The target, the phosphatase domain of a polynucleotide kinase (PNKP): MTDTKTQLKTAIFDMDGTLVDVTSVRHLIFQKPRDYEGFYVGGAQCPPNKGVLAQAIDMHERGYEIIIVTGRDRKYEGLTRGWLARHFPHYTALFMREDGDRRPAHIVKEEILGALLMFGRDVVFAADDDPKIIEMWTRNGIDTMHVPGWKDR

The starting design, a 71-residue minibinder with three helices: MESDEEEEEAAAKLKLYAASKVLKDFIEDSKSENDKELAKEALKLFGKYDLEDLSEEDAAKLRDEIKEIFQ

This is the structural model for those sequences.
């Protein structure tokens, strides 16, 4: 018998380059001028990264709370929720960058982490591809899955 | 020194602003009615304070009250 008052064990998953295989649209943010709208809109058609998706599914089946934390601007919320509805709907919550917030992603995500800890979550795992964000998760004592490909340009 | 204290107060206020936004998203997204109720109660605590004019003492009190709700 498991005590339902046990602290929620929480896993955090990033989207672009982590859950979402953005290979087909990555060039749009390395061209001039950079096309961020095309990147995020085109991302709605990108397949999942099968290895990361399998990890998220496995942890969900083991009873972990799954939370999605993405650097995408909130104006792309509809596309983002649509992608999740099709490929991985088993998340508790989605947290996004607020429109106009230009701070580095690792700062934004660390604020969200602090809030989750305040709300009684035991954050034990994170999956991400950005080295600065991975350093932030690791510094906070969180086991981190480093998804390769961030610097393949 | 005094710049360190000012930085701690600013950081505490930013964390509380971020927390209020996360609570609103929890209310919308959580699949647990208990989580939604706790988040709504926590958000009401923010209404007792003026976040733009929040002392470090009141910020710590607010943070502790929020944590108590989720225990």
């Amino acid at each position: 018998m498991t005590d339902t008052k046990t602290q929620l064990k929480t896993a955090i998953f990033d989207m672009d380059g982590t859950l979402v295989d953005v290979t087909s649209v990555r060039h749009l943010i390395f061209q001039k001028p950079r096309d961020y709208e095309g990147f995020y809109v085109g991302g709605a058609q990108c397949p999942p990264n099968k290895g990361v998706l399998a990890q998220a599914i496995d942890m969900h089946e083991r009873g972990y709370e799954i939370i999605i934390v993405t650097g995408r601007d909130r104006k792309y919320e509809g596309l983002t929720r649509g992608w999740l509805a099709r490929h991985f709907p088993h998340y508790t919550a989605l947290f996004m960058r607020e429109d106009g917030d230009r701070r580095p992603a690792h700062i934004v995500k660390e604020e969200i982490l602090g809030a989750l800890l305040m709300f009684g979550r035991d954050v034990v795992f994170a999956a991400d591809d950005d080295p600065k964000i991975i350093e932030m998760w690791t510094r906070n004592g969180i086991d981190t899955m480093h998804v390769p490909g961030w610097k393949d340009r | 020194m005094e710049s360190d204290e000012e930085e701690e107060e600013a950081a505490a206020k930013l964390k509380l602003y971020a927390a209020s936004k996360v609570l609103k998203d929890f209310i919308e997204d959580s699949k647990s009615e208990n989580d939604k109720e706790l988040a709504k109660e926590a958000l009401k605590l923010f209404g007792k304070y003026d976040l733009e004019d929040l002392s470090e003492e009141d910020a710590a009190k607010l943070r502790d009250e929020i944590k108590e709700i989720f225990q």

The site was a hydrophobic patch formed by the target's F95, A115, M118 and F119, with a charged rim that included E65, R74, E77, R81 and R121. The binder laid its first helix across the patch, while its third helix met target M118 and F119. All structures and binding effects described here were computed, not measured. Each mutant was built on the best design up to that point, called the working design.

The first mutant was K13Q/E28K/S30Y. In the binder, K13 and E28 had no lasting contact with the target, and S30, in a loop, grazed target T92. Judged against the starting design, the trio was predicted to bind less well and was set aside. Y30 hydrogen-bonded to target E65 and R121, while K28 paired with target E77 but sat near the positive R74 and R81. The binder's R63 and K67 also lost touch with target M118, so the losses may have outweighed the new bonds.

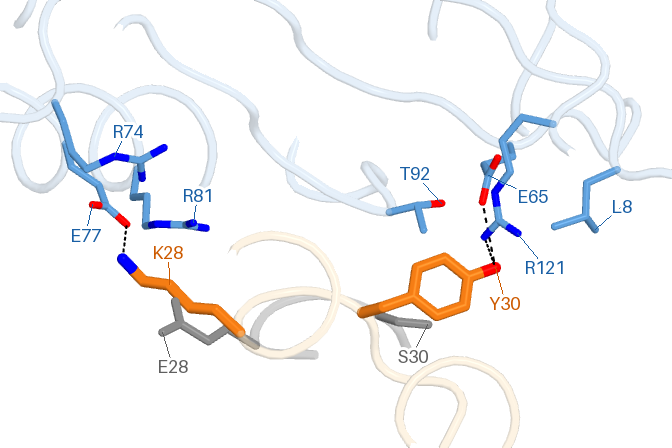
S30Y and E28K near target E65, R74, E77, R81 and R121, with old side chains in gray, new ones in orange and target residues in blue. Only one of the repeated predictions is pictured each time, with dashes for its possible hydrogen bonds; the description keeps to bonds found in a majority of the models.

L14T/E28K changed two residues in the first helix: L14, which brushed target E111, and the unengaged E28. This variant was a keeper, with better predicted binding, and became the working design. T14 lightly touched target R103 and E111, and K28 lay near the like-charged target R74, neither an obvious gain. The benefit may have been indirect, since binder D29 now packed against target R81 and binder K31 made a backbone hydrogen bond with target T92.

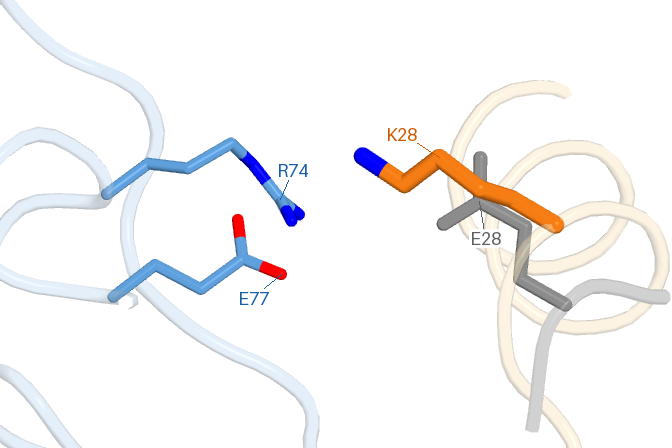
E28K beside target R74 and E77.

K21L/D35S replaced a lysine that rested on target E98 and a second-helix aspartate that formed a salt bridge with target R121, close to E65. In the computational screen, the pair was predicted to weaken binding. L21 hardly reached E98, and S35 made no persistent contact. Removing two charges that complemented the rim was a plausible cause, though binder F26 also slipped off target F119.

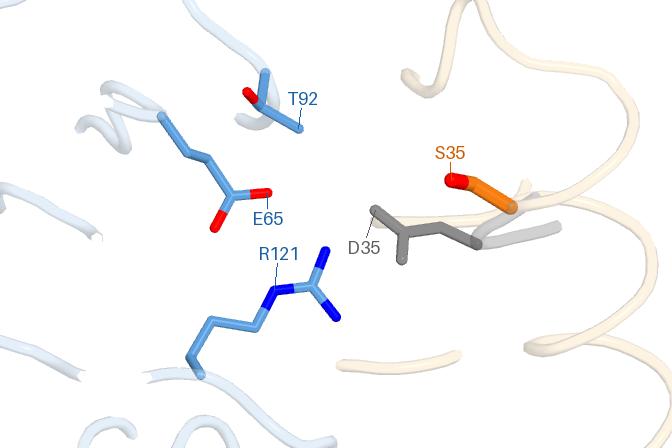
D35S with target E65, T92 and R121.

L16A shortened a first-helix leucine that had no regular partner on the target. Compared with the working design, it gave diminished predicted binding. The alanine made no contact either, so the interface offered no explanation. The leucine may have helped support the binder's own fold.

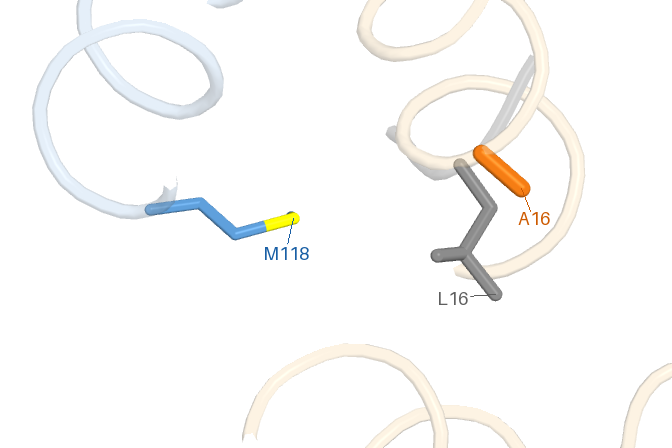
L16A and target M118.

F26V/D35V put valines in place of F26, which lay against target A93, F95, F119 and R121, and D35, the partner of that same arginine. This variant was dropped, with far worse predicted binding. No reliable bound arrangement emerged. Valine probably could not fill the space of an aromatic ring, and it suits helices poorly, but the two substitutions could not be judged separately.

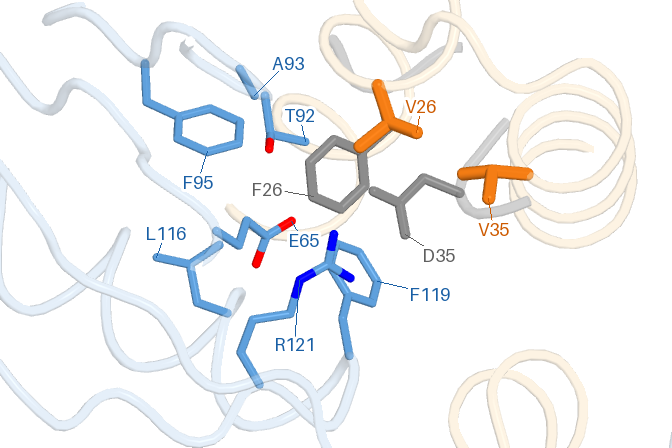
F26V and D35V with target A93, F95, F119 and R121.

L23F/I66M altered two residues over the hydrophobic patch: L23 touched target F119, and I66, in the third helix, touched both M118 and F119. The screen predicted much weaker binding. F23 reached both target residues, M66 kept only M118, and binder A19 lost its contacts with both. The bulkier ring or the longer methionine may have disturbed an already close fit.

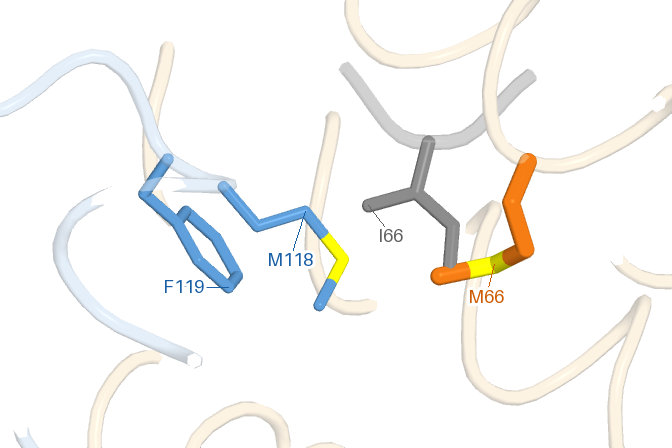
I66M next to target M118 and F119.

L16I/D29E/D35V changed the noncontacting L16 along with two aspartates, D29 and D35, which formed salt bridges with target R81 and R121 respectively. Against the working design, predicted binding fell sharply. The binder could not be placed with confidence. Glutamate keeps the charge but carries it farther out, which may have spoiled the pairing with R81. D35V was also a suspect, having now appeared in two large losses.

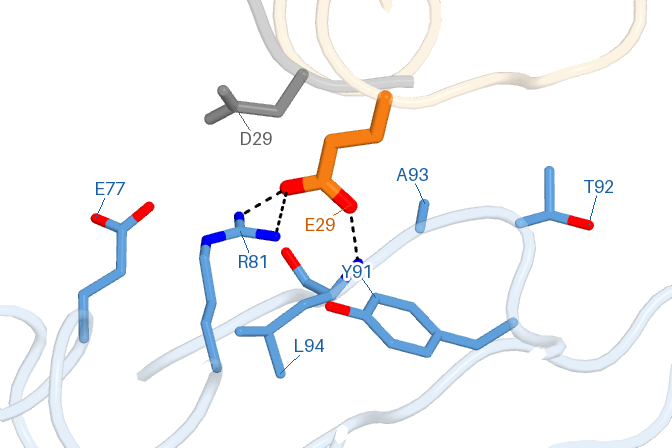
D29E near target E77, R81, A93 and L94.

R63I swapped a third-helix arginine that leaned on target M118. It was a keeper, predicted to bind better, and joined L14T/E28K in the working design. I63 touched the same methionine, with no contact changes elsewhere. A compact hydrophobic side chain probably suited this nonpolar neighbor better than a long, flexible, charged one.

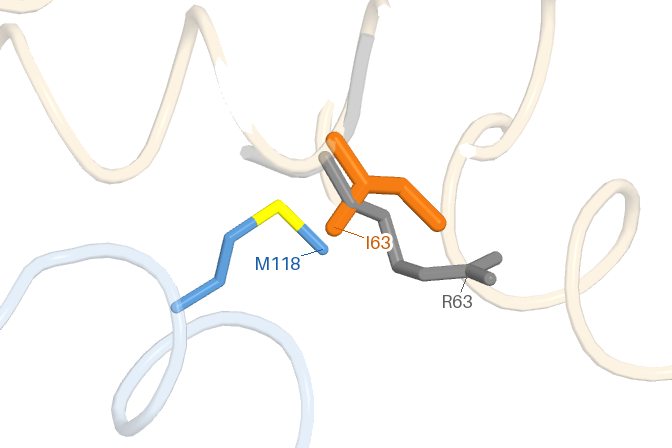
R63I beside target M118.

L23I/D25E made two conservative changes in the first helix. L23 sat on target F119, while D25 paired with target R74, packed against F95 and lay near E98. The calculations pointed to weaker binding. I23 still met F119, and E25 added a salt bridge to target R81 but approached the negative E77. That repulsion, or isoleucine's different branching, may have cost more than the extra bridge supplied.

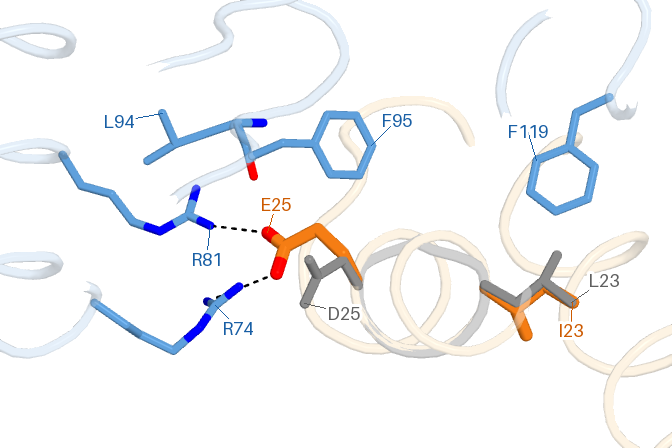
D25E and L23I with target R74, R81, F95 and F119.

K21I/S30Y/G47E involved K21, resting on target E98, S30, skimming target T92, and G47, a second-helix residue out of contact with the target. Set against the working design, it improved predicted binding, and all three substitutions were carried forward. I21 stayed on E98, while Y30 hydrogen-bonded to target E65 and packed against E65, T92 and A93. Tyrosine's reach plausibly helped, although S30Y had also been part of an earlier losing mutant. E47 made no target contact but may have steadied its helix by replacing a flexible glycine.

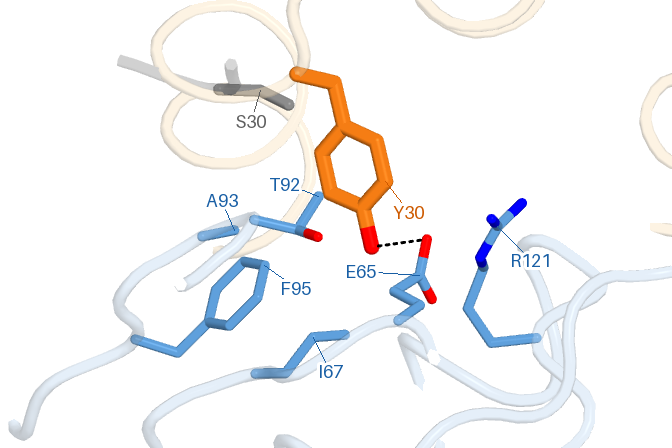
S30Y among target E65, I67, T92, A93 and R121.

T14K put a positive charge where threonine had only just reached target E111. The variant was discarded, as its predicted binding was far worse. K14 formed no lasting pair with the glutamate, and far along the binder, Y30 lost its hold on target E65 and A93. The local contacts did not explain so large a loss, though the distant changes suggested a shift in how the binder sat.

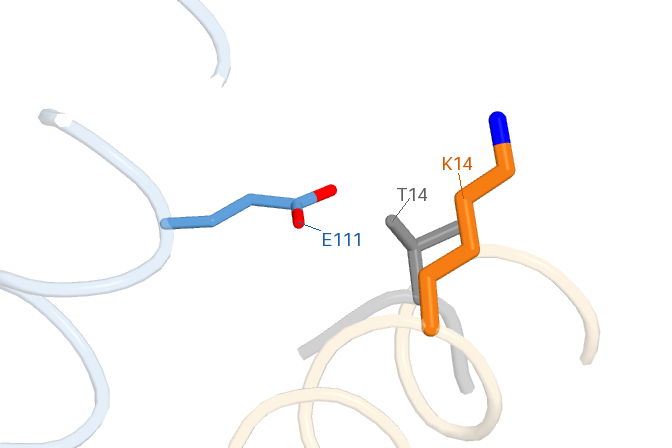
T14K and target E111.

L23A/D53K trimmed the leucine on target F119 and reversed the charge of a loop residue with no target partner. In the screen, it was predicted to weaken binding. A23 still touched F119, and K53 remained unengaged. Alanine probably covered less of the ring, although an effect of the charge reversal could not be excluded.

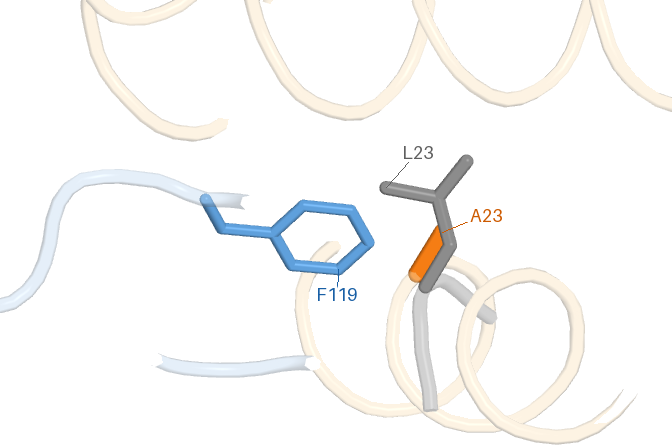
L23A against target F119.

K15L/L23A combined the same trimming with a change at K15, a first-helix residue in glancing contact with target M118. Relative to the working design, computed binding was greatly diminished. L15 packed against target G114 and M118, and A23 stayed on F119, but binder V22 lost target I112. The new hydrophobic contact apparently did not make up for what was disturbed.

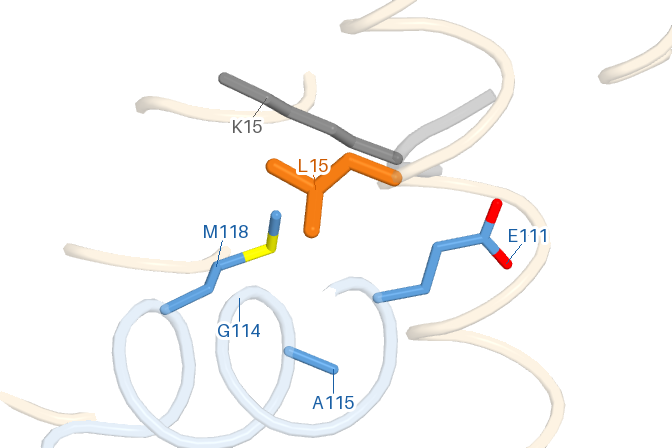
K15L with target E111, G114, A115 and M118.

K15L then appeared alone, replacing the lysine at the edge of target M118 with L23 intact. It was dropped for worse predicted binding. L15 again settled on target G114 and M118, while binder Y30 lost target E65 and A93, so a gain at one end of the helix may have unseated the other. The loss was smaller than with K15L/L23A, suggesting that L23A carried a cost of its own.

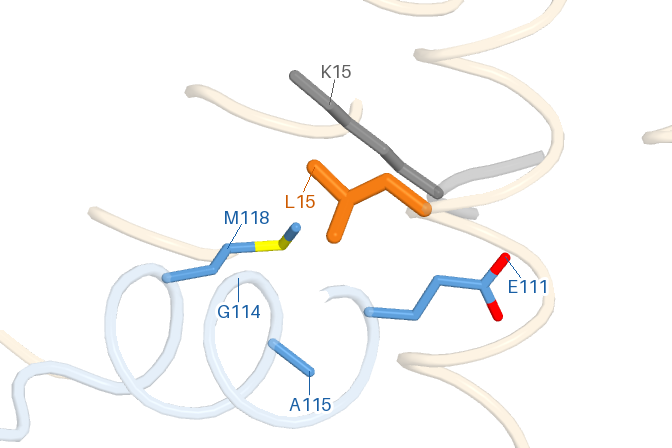
K15L near target G114 and M118.

I66V removed one carbon from a side chain touching target M118 and F119. The screen predicted essentially unchanged binding, and the working design kept its isoleucine. V66 held both contacts, so the extra carbon seemed to contribute little.

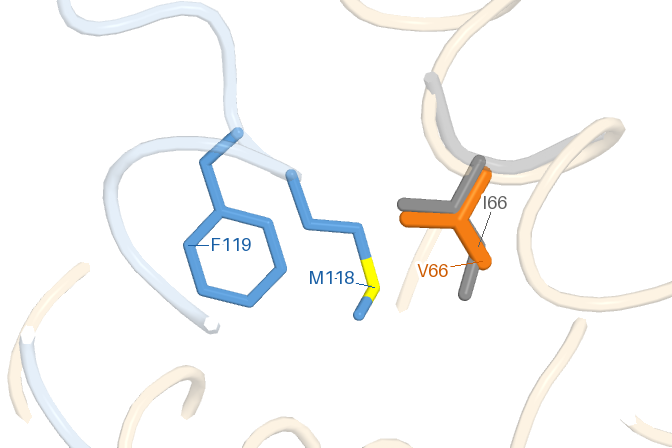
I66V beside target M118 and F119.

Q71E added a negative charge to the binder's C-terminal residue, which had no consistent target contact in the working design. Predicted binding was about the same, and the substitution was not adopted. E71 only grazed target K5. The salt bridge from binder D35 to target R121 disappeared, hinting that this bridge alone was not essential.

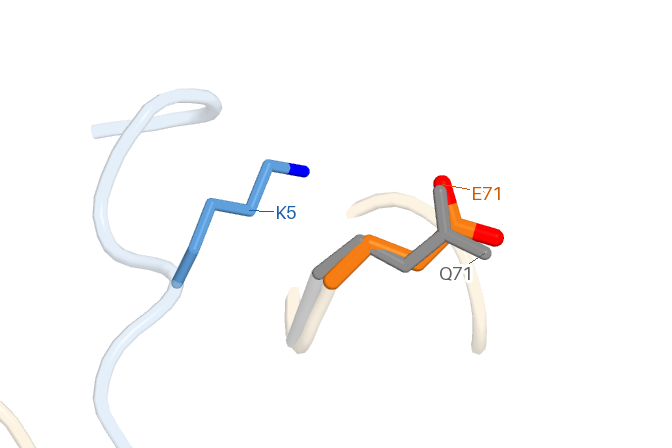
Q71E and target K5.

A19G took away a first-helix methyl group tucked against target M118 and F119. This variant was let go, with weaker predicted binding. G19 made only faint contact with target A115 and F119. Lost packing and glycine's tendency to loosen a helix were both likely contributors.

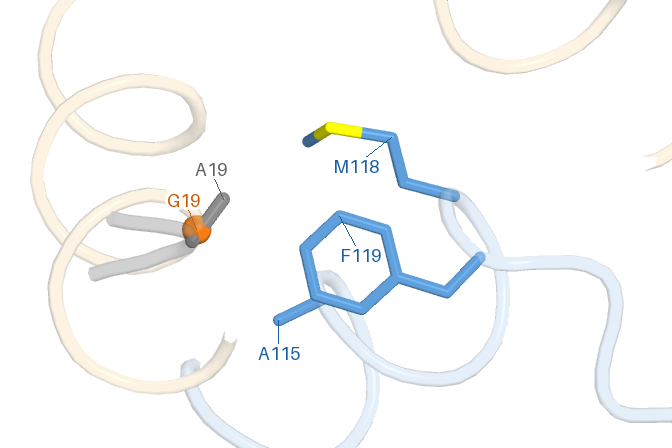
A19G with target A115, M118 and F119.

D29A removed an aspartate that formed a salt bridge with target R81, packed against A93 and hydrogen-bonded to the backbone of L94. Binding was predicted to weaken drastically. The complex had no dependable geometry to inspect. Alanine's side chain can make neither polar interaction, so this single substitution suggested that D29 anchored the end of the first helix.

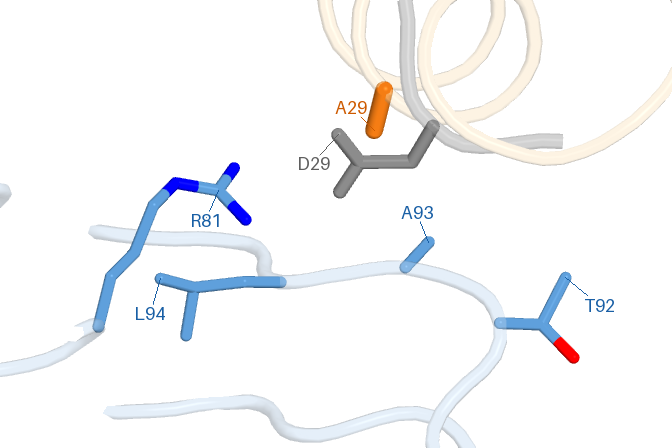
D29A near target R81, T92, A93 and L94.

L23R introduced a charge in place of the leucine on target F119. Judged against the working design, it gave far poorer predicted binding. No convincing bound structure was found. Burying arginine against a hydrophobic patch was probably costly, and every other mutant that replaced this leucine had also lost ground.

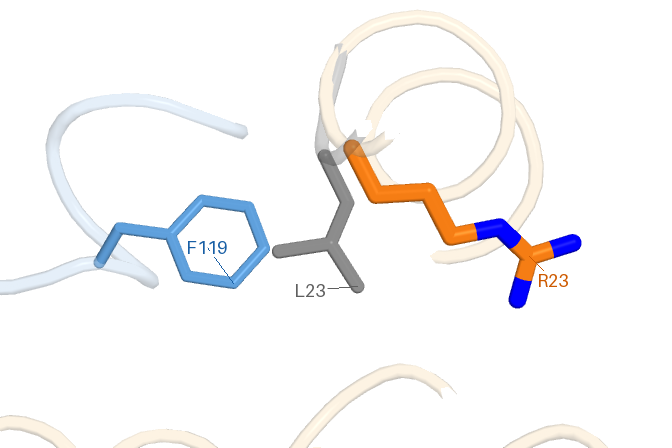
L23R beside target F119.

The best design overall was L14T/K21I/E28K/S30Y/G47E/R63I, with a confidently modelled interface and far better predicted binding than the start: MESDEEEEEAAAKTKLYAASIVLKDFIKDYKSENDKELAKEALKLFEKYDLEDLSEEDAAKLIDEIKEIFQ

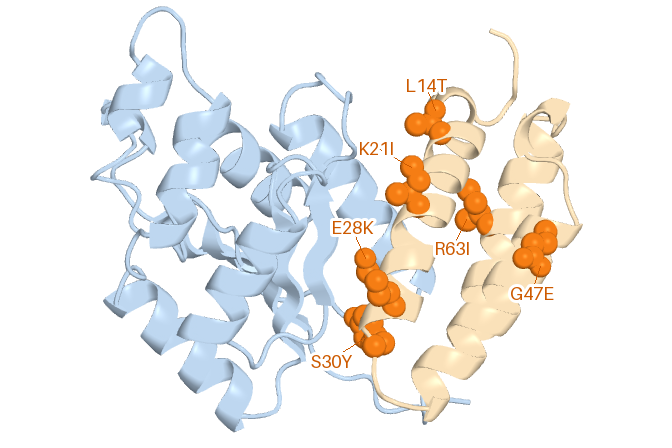
The whole final complex, with the target in pale blue, the binder in pale orange and side chains that differ from the start as orange spheres.

The predictions favored a close hydrophobic fit over target F95, M118 and F119, supplied by binder A19, V22, L23, F26, I63, I66 and F70. Position 19 did better with alanine than glycine, 63 did better with isoleucine than arginine, and 66 accepted isoleucine or valine. Leucine remained the preferred residue at 23 and phenylalanine at 26, though much of that evidence came from combined substitutions.

At the rim, they favored aspartate at binder position 29, facing target R81 and the L94 backbone, and less certainly at 25 and 35, facing target R74 and R121. A tyrosine at 30 that reached target E65 belonged to the best design, but like T14, I21, K28 and E47, it arrived with other changes and could not be credited alone.

The substitutions to avoid, by these predictions, were lysine at 14, leucine at 15, alanine at 16, a charge or a much smaller side chain at 23, and removal of the carboxylate at 29. Added contacts often came with weaker predicted binding, so the favored binder kept its snug fit around target M118 and F119 together with its polar anchor at target R81.